The starting design was a nanobody modelled against a DUF2188 domain-containing protein from Cupriavidus, which it met with its CDR loops and part of its framework. Structures and binding changes throughout are computational predictions, not observations.

Target: MIMTSRNIHVMPDHDRGWAVTVEGPNGATVLFPTEAEAIAAGTDAAKQDGVELFIHDRDGWIRERNSFEPVKHCQS

Starting nanobody: QVQLAESGGGLVQAGGSLRLSCAASGRAISSLDVGWFRQAPGKERDFVAGIIARSGGTYYADSVKGRFTITRDNYKNTLYLQMDSLKPEDTAVYYCKGIPASARYTEENSVWGQGTLVTVSS

In silico complex, binder last:
Amino acid sequence: MIMTSRNIHVMPDHDRGWAVTVEGPNGATVLFPTEAEAIAAGTDAAKQDGVELFIHDRDGWIRERNSFEPVKHCQS
Amino acid sequence: QVQLAESGGGLVQAGGSLRLSCAASGRAISSLDVGWFRQAPGKERDFVAGIIARSGGTYYADSVKGRFTITRDNYKNTLYLQMDSLKPEDTAVYYCKGIPASARYTEENSVWGQGTLVTVSS
Repeated sequence: MIMTSRNIHVMPDHDRGWAVTVEGPNGATVLFPTEAEAIAAGTDAAKQDGVELFIHDRDGWIRERNSFEPVKHCQS
Repeated sequence: QVQLAESGGGLVQAGGSLRLSCAASGRAISSLDVGWFRQAPGKERDFVAGIIARSGGTYYADSVKGRFTITRDNYKNTLYLQMDSLKPEDTAVYYCKGIPASARYTEENSVWGQGTLVTVSS
């Protein structure tokens, strides 16, 4: 089994909704009507998977990065 | 100082393909969060696709998923956008954008290219 971490993105969808997307060409996308709902769902997914959450602004660019990765080894 | 330069735009028929390039200079592209945006006439600039510097993970706007592929070549220091199954609504000026992965995500820390025009005729 390959343990691959795929980060989670919260970004605007075409009209006025928000998408939670898993990184990668086959990454799942789930749509939400509001940013707050997408952030809540994305946060839960990122915490569960131990990956980073990237929150995008309305322009679609990254606004915020929240890490839920395990404690970094190099911090001794 | 980071600079980005797009190329590869042009006129293409609907259903066709085109590959855009964005050459980065001043910094390794692997150290940048990079992506493509587009702006159709009279519309706001919309996100198209991006790559996260550290993970290399890709993400796409829903409207282009399955049709467009973003890649980067760290050796050539270049970002690419392969656009397949093009539609008239893909007509826009396409821009690449980059920001150092270690920087705060602000427009002040961001770099834009000059843009390349893609026109898709029916």

Residues are numbered sequentially along each chain, not by an antibody scheme. In the binder's CDR2, Ile52 and Tyr59 lay against target His9, Met11, Phe54 and His56, while Arg54 and Ser55 made polar contacts. Binder Asp33, Phe37, Phe47, Lys97, Ile99 and Tyr105 gathered around the target stretch from Gly60 to Glu64. Each variant was built on the reference, the best design so far, and compared with it.

R54Y, in CDR2, left the modelled interface about level. Arg54 had formed a salt bridge with target Glu69, whereas tyrosine found no lasting partner, so the bridge appeared to contribute little. Arginine stayed.

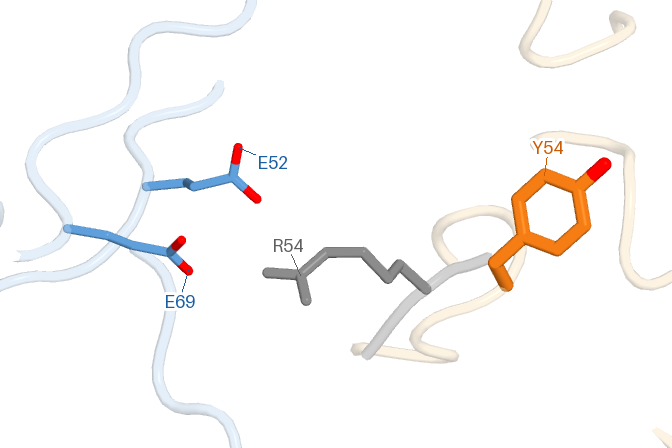
R54Y near target Glu52 and Glu69, with the old side chain gray, the new one orange and target residues blue. Throughout, dashed lines are the polar contacts of just the one model drawn; the text follows the consensus of the predictions, so the two can differ.

With Y59W, also in CDR2, the modelled interface improved. Tyrosine had rested against target His9, Met11 and His56. Tryptophan lay against His56, Trp61 and Ile62 and hydrogen-bonded to His56 and the Gly60 backbone. Its larger ring, which carries an NH donor, probably suited this partly polar junction of strand and loop. This variant became the reference.

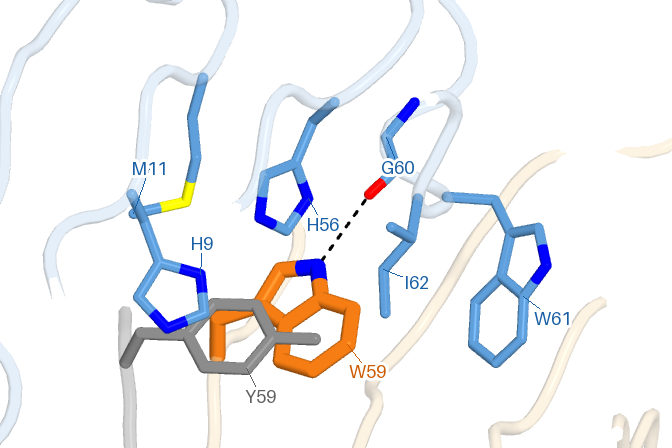
Y59W with target His9, Met11, His56, Gly60, Trp61 and Ile62.

R54N made no appreciable difference to the prediction and was not kept. Asparagine gave up the bridge to target Glu69 without a replacement. Binder Ala101 also lost its backbone hydrogen bond to target Arg65, and binder Tyr105 its contact with Glu64. Again the arginine looked dispensable.

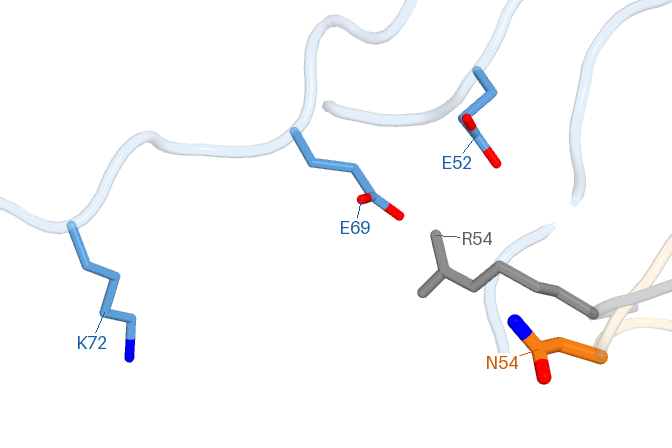
R54N with target Glu52, Glu69 and Lys72.

After I52W, the modelled interface deteriorated sharply. Ile52 of CDR2 had sat against the target strand residues His9 and Phe54. The variant could not be placed reliably, so its contacts are unknown, but the bulky ring may not have fitted there.

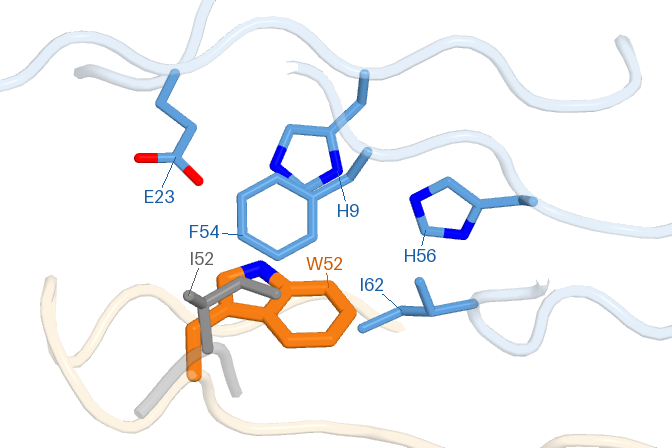
I52W with target His9, Glu23, Phe54, His56 and Ile62.

S55N, in CDR2, made the modelled interface deteriorate. Serine and asparagine both hydrogen-bonded to target Glu23, so the contacts did not explain the loss. The larger amide may have been less well accommodated than a compact hydroxyl.

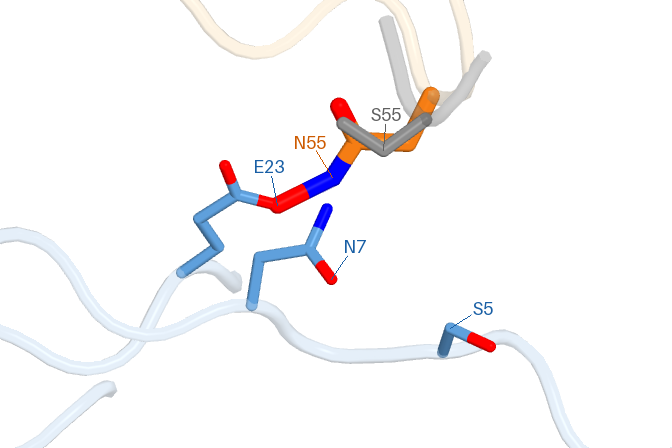
S55N with target Ser5, Asn7 and Glu23.

G35P, in CDR1, caused a large deterioration in the modelled interface. Gly35 had only grazed target Trp61, and the proline variant had no dependable binding position. Proline adds bulk and restricts the backbone, and either could have been responsible.

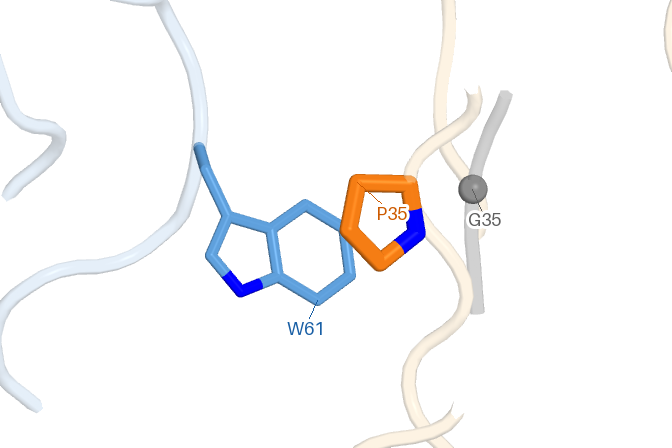
G35P laid onto the earlier design's pose, beside target Trp61.

G57W improved the modelled interface. Glycine at this CDR2 position had scarcely reached target Glu23, but tryptophan spread across His9, Met11 and Glu23, plausibly covering surface that had been left bare. Binder Tyr105 also exchanged contact with target Glu64 for Trp61. The reference now carried G57W and Y59W.

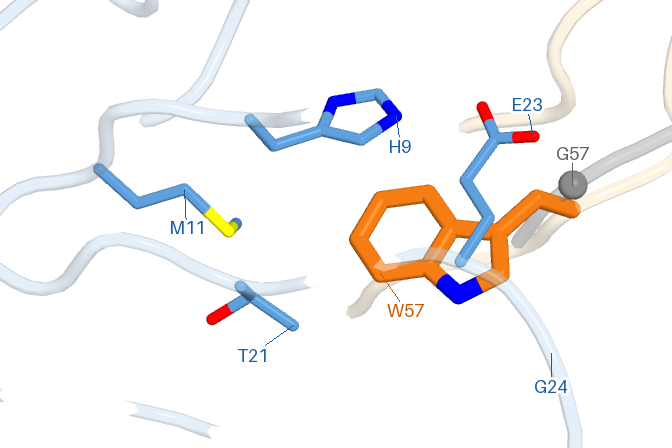
G57W with target His9, Met11, Thr21, Glu23 and Gly24.

Under W57I/S102G, the modelled interface deteriorated greatly. Isoleucine kept contact with target Glu23 but not His9 or Met11, and binder Trp59 also lost Met11. In CDR3, position 102 only brushed target Arg65 as either serine or glycine, yet the backbone hydrogen bonds from binder Ala101 and Ala103 to Arg65 disappeared. Reduced coverage and a looser loop were both plausible causes, which this pair could not separate.

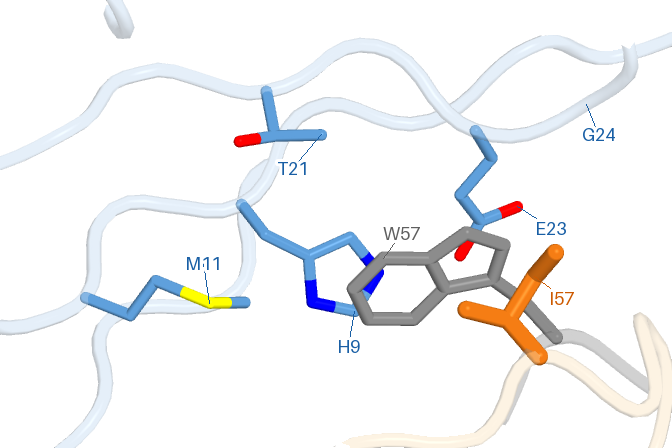
W57I with target His9, Met11, Thr21, Glu23 and Gly24.

V34W, in CDR1, led to a poorer modelled interface. Both side chains made only marginal contact with target Trp61, leaving the decline unexplained. This position usually faces the nanobody core, where tryptophan might have disturbed the packing.

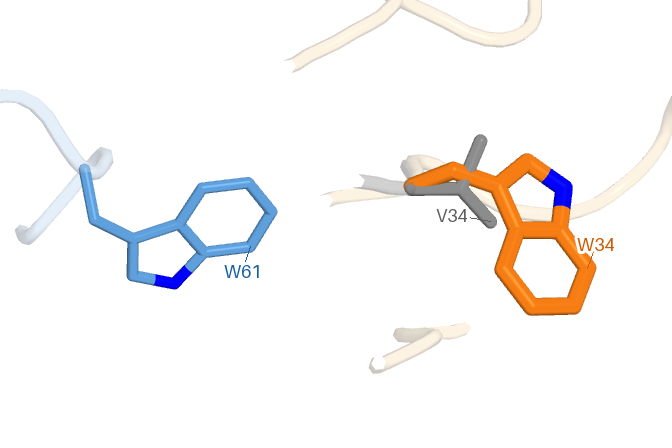
V34W beside target Trp61.

With S55G, the modelled interface deteriorated. The hydrogen bond to target Glu23 went, and glycine offered nothing in its place. Since asparagine had kept the bond and still fared worse, the site seemed to prefer a side chain that was both small and a donor.

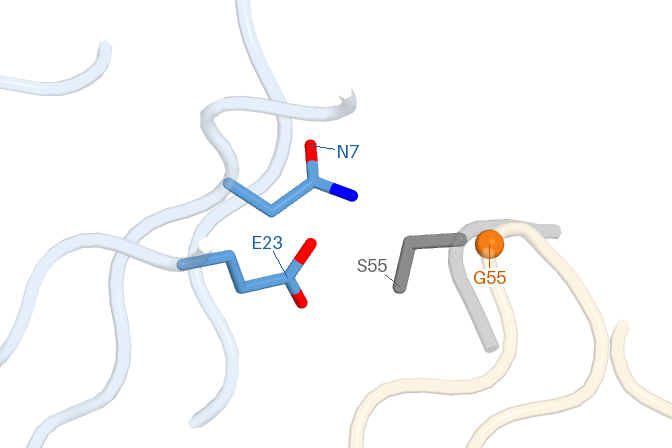
S55G with target Asn7 and Glu23.

G35V/S55L brought a steep deterioration in the modelled interface, and no reliable placement emerged. Valine added branching where glycine had skimmed target Trp61, and leucine removed the hydroxyl that had bonded to target Glu23. Both positions had already proved sensitive, so neither mutation could be blamed alone.

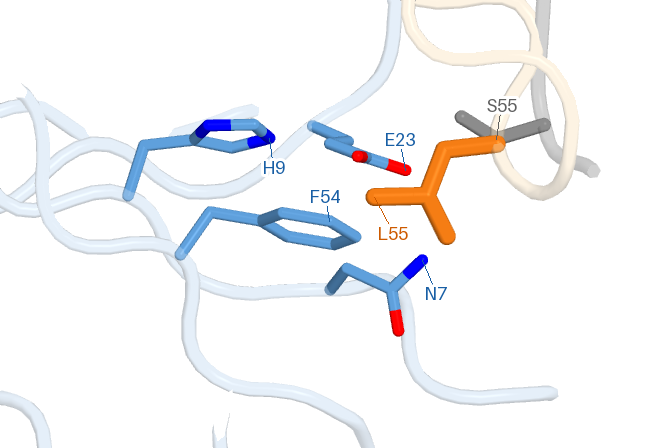
S55L laid onto the earlier design's pose, with target Asn7, His9, Glu23 and Phe54.

R104G, in CDR3, left the modelled interface essentially unchanged and was not adopted. Neither residue held a persistent target contact. Binder Ala103 lost its backbone hydrogen bond to target Arg65, and binder Tyr105 its contact with Trp61, without evident cost.

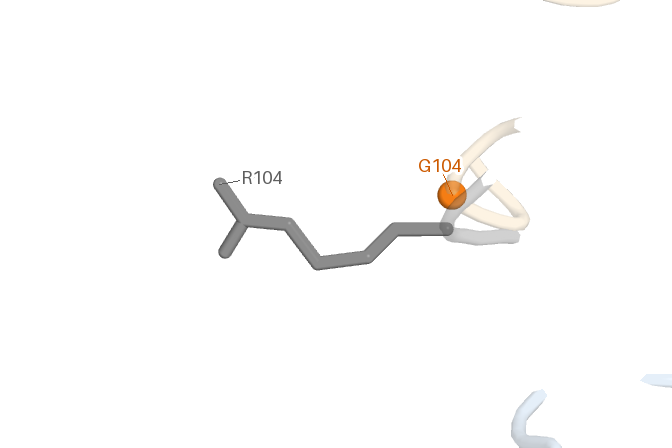
R104G, with no target residue close enough to be drawn.

I52A/Y105M improved the modelled interface. Alanine in CDR2 gave up isoleucine's contacts with target His9 and Phe54 and merely grazed Glu23. Methionine in CDR3 retained tyrosine's contacts with target Ile62, Arg63 and Arg65, trading Trp61 for Glu64. Binder Asp33 also gained contact with target Ile62, and binder Trp57 with Thr21. Less bulk at 52 may have let its neighbours settle, or flexible methionine may have followed the strand better, but neither mutation was tested alone. Both entered the reference.

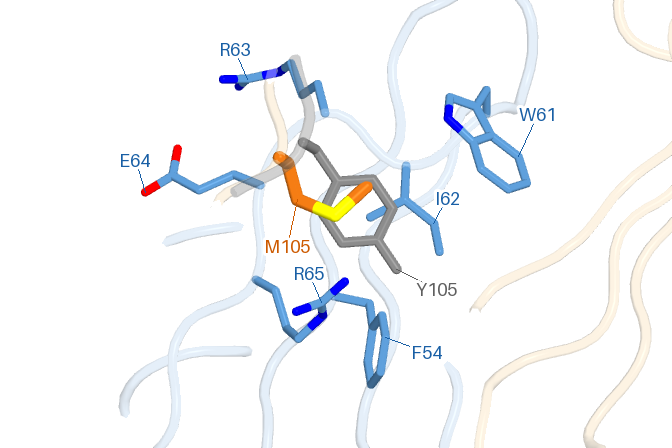
Y105M with target Phe54, Trp61, Ile62, Arg63, Glu64 and Arg65.

G35S made the modelled interface deteriorate markedly. Serine pressed against target Trp61, which glycine had hardly reached, and binder Ile99 gained contact with it too. However, binder Trp59 lost that ring, and binder Phe47 lost its backbone hydrogen bond to target Asp59. Relief of a like-charge approach between binder Asp46 and that aspartate did not compensate. Even a small side chain apparently shifted the seating of this target loop.

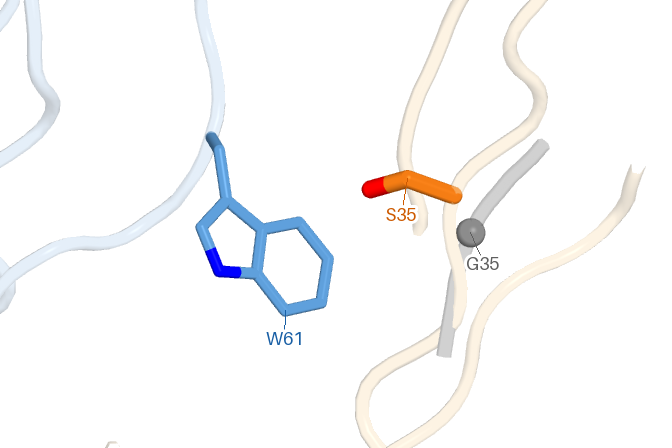
G35S beside target Trp61.

For G35L, the deterioration of the modelled interface was large, and the variant could not be positioned with confidence. Glycine's light contact with target Trp61 had probably signalled needed clearance, an inference consistent with the proline, valine and serine variants.

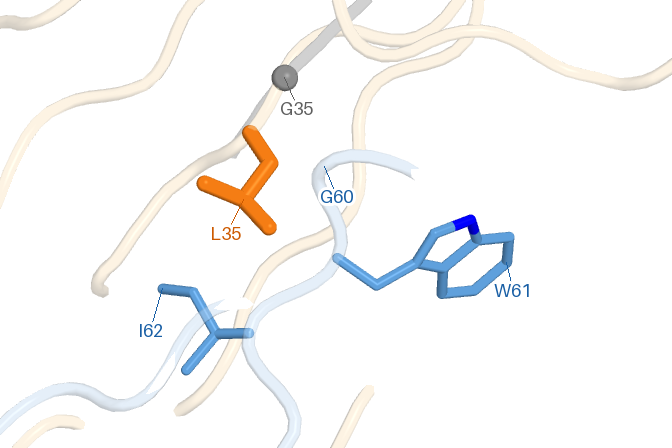
G35L with target Gly60, Trp61 and Ile62.

A103L, in CDR3, neither helped nor harmed the modelled interface. The hydrogen bond to target Arg65 persisted, as it came from the backbone and did not need a particular side chain. Binder Met105 gained contact with target Trp61 to no clear benefit, and alanine was retained.

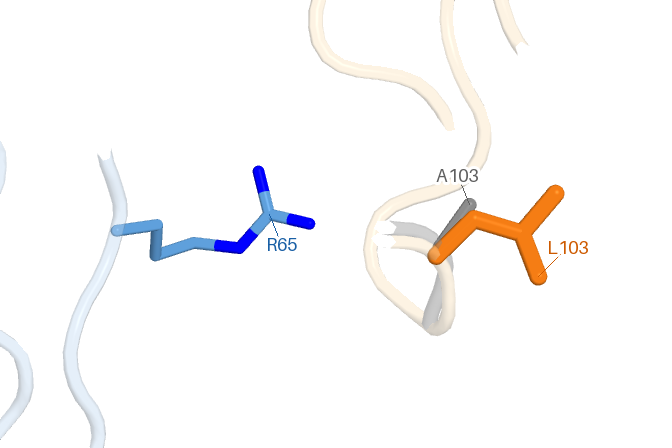
A103L beside target Arg65.

The best design overall was I52A/G57W/Y59W/Y105M. Its modelled interface was confidently placed and greatly improved over the start.

Final nanobody: QVQLAESGGGLVQAGGSLRLSCAASGRAISSLDVGWFRQAPGKERDFVAGIAARSGWTWYADSVKGRFTITRDNYKNTLYLQMDSLKPEDTAVYYCKGIPASARMTEENSVWGQGTLVTVSS

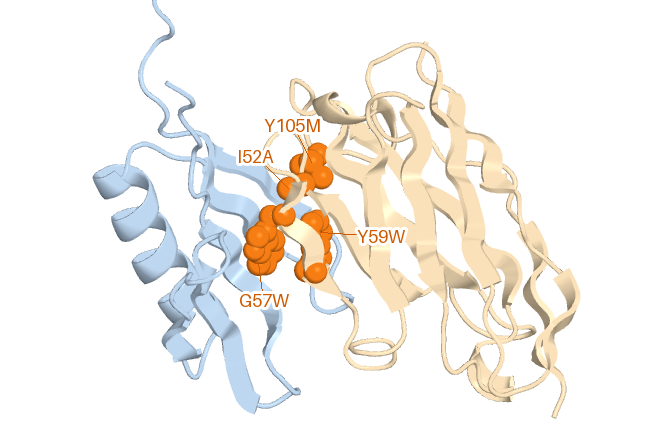
The final complex, with the target pale blue, the binder pale orange and side chains that differ from the start as orange spheres.

The predictions favored large aromatic side chains at binder positions 57 and 59. Trp57 covered target His9, Met11, Thr21 and Glu23, while Trp59 spanned Met11, His56, Trp61 and Ile62 and added hydrogen bonds. Nearby, they favored a small hydroxyl at binder 55 for target Glu23, and alanine at 52 in combination with methionine at 105, which lay along target Ile62 to Arg65. Target Trp61 was also held by binder Phe37, Phe47 and Lys97, and target Arg65 by binder Asp33 and the CDR3 backbone, though these partners were mostly untested. Binder positions 54, 103 and 104 tolerated the substitutions tried, despite Arg54's salt bridges. The predictions argued against tryptophan at binder 34 or 52, against replacing Ser55, and most consistently against any side chain at 35, where glycine seemed to leave room for the target's Trp61.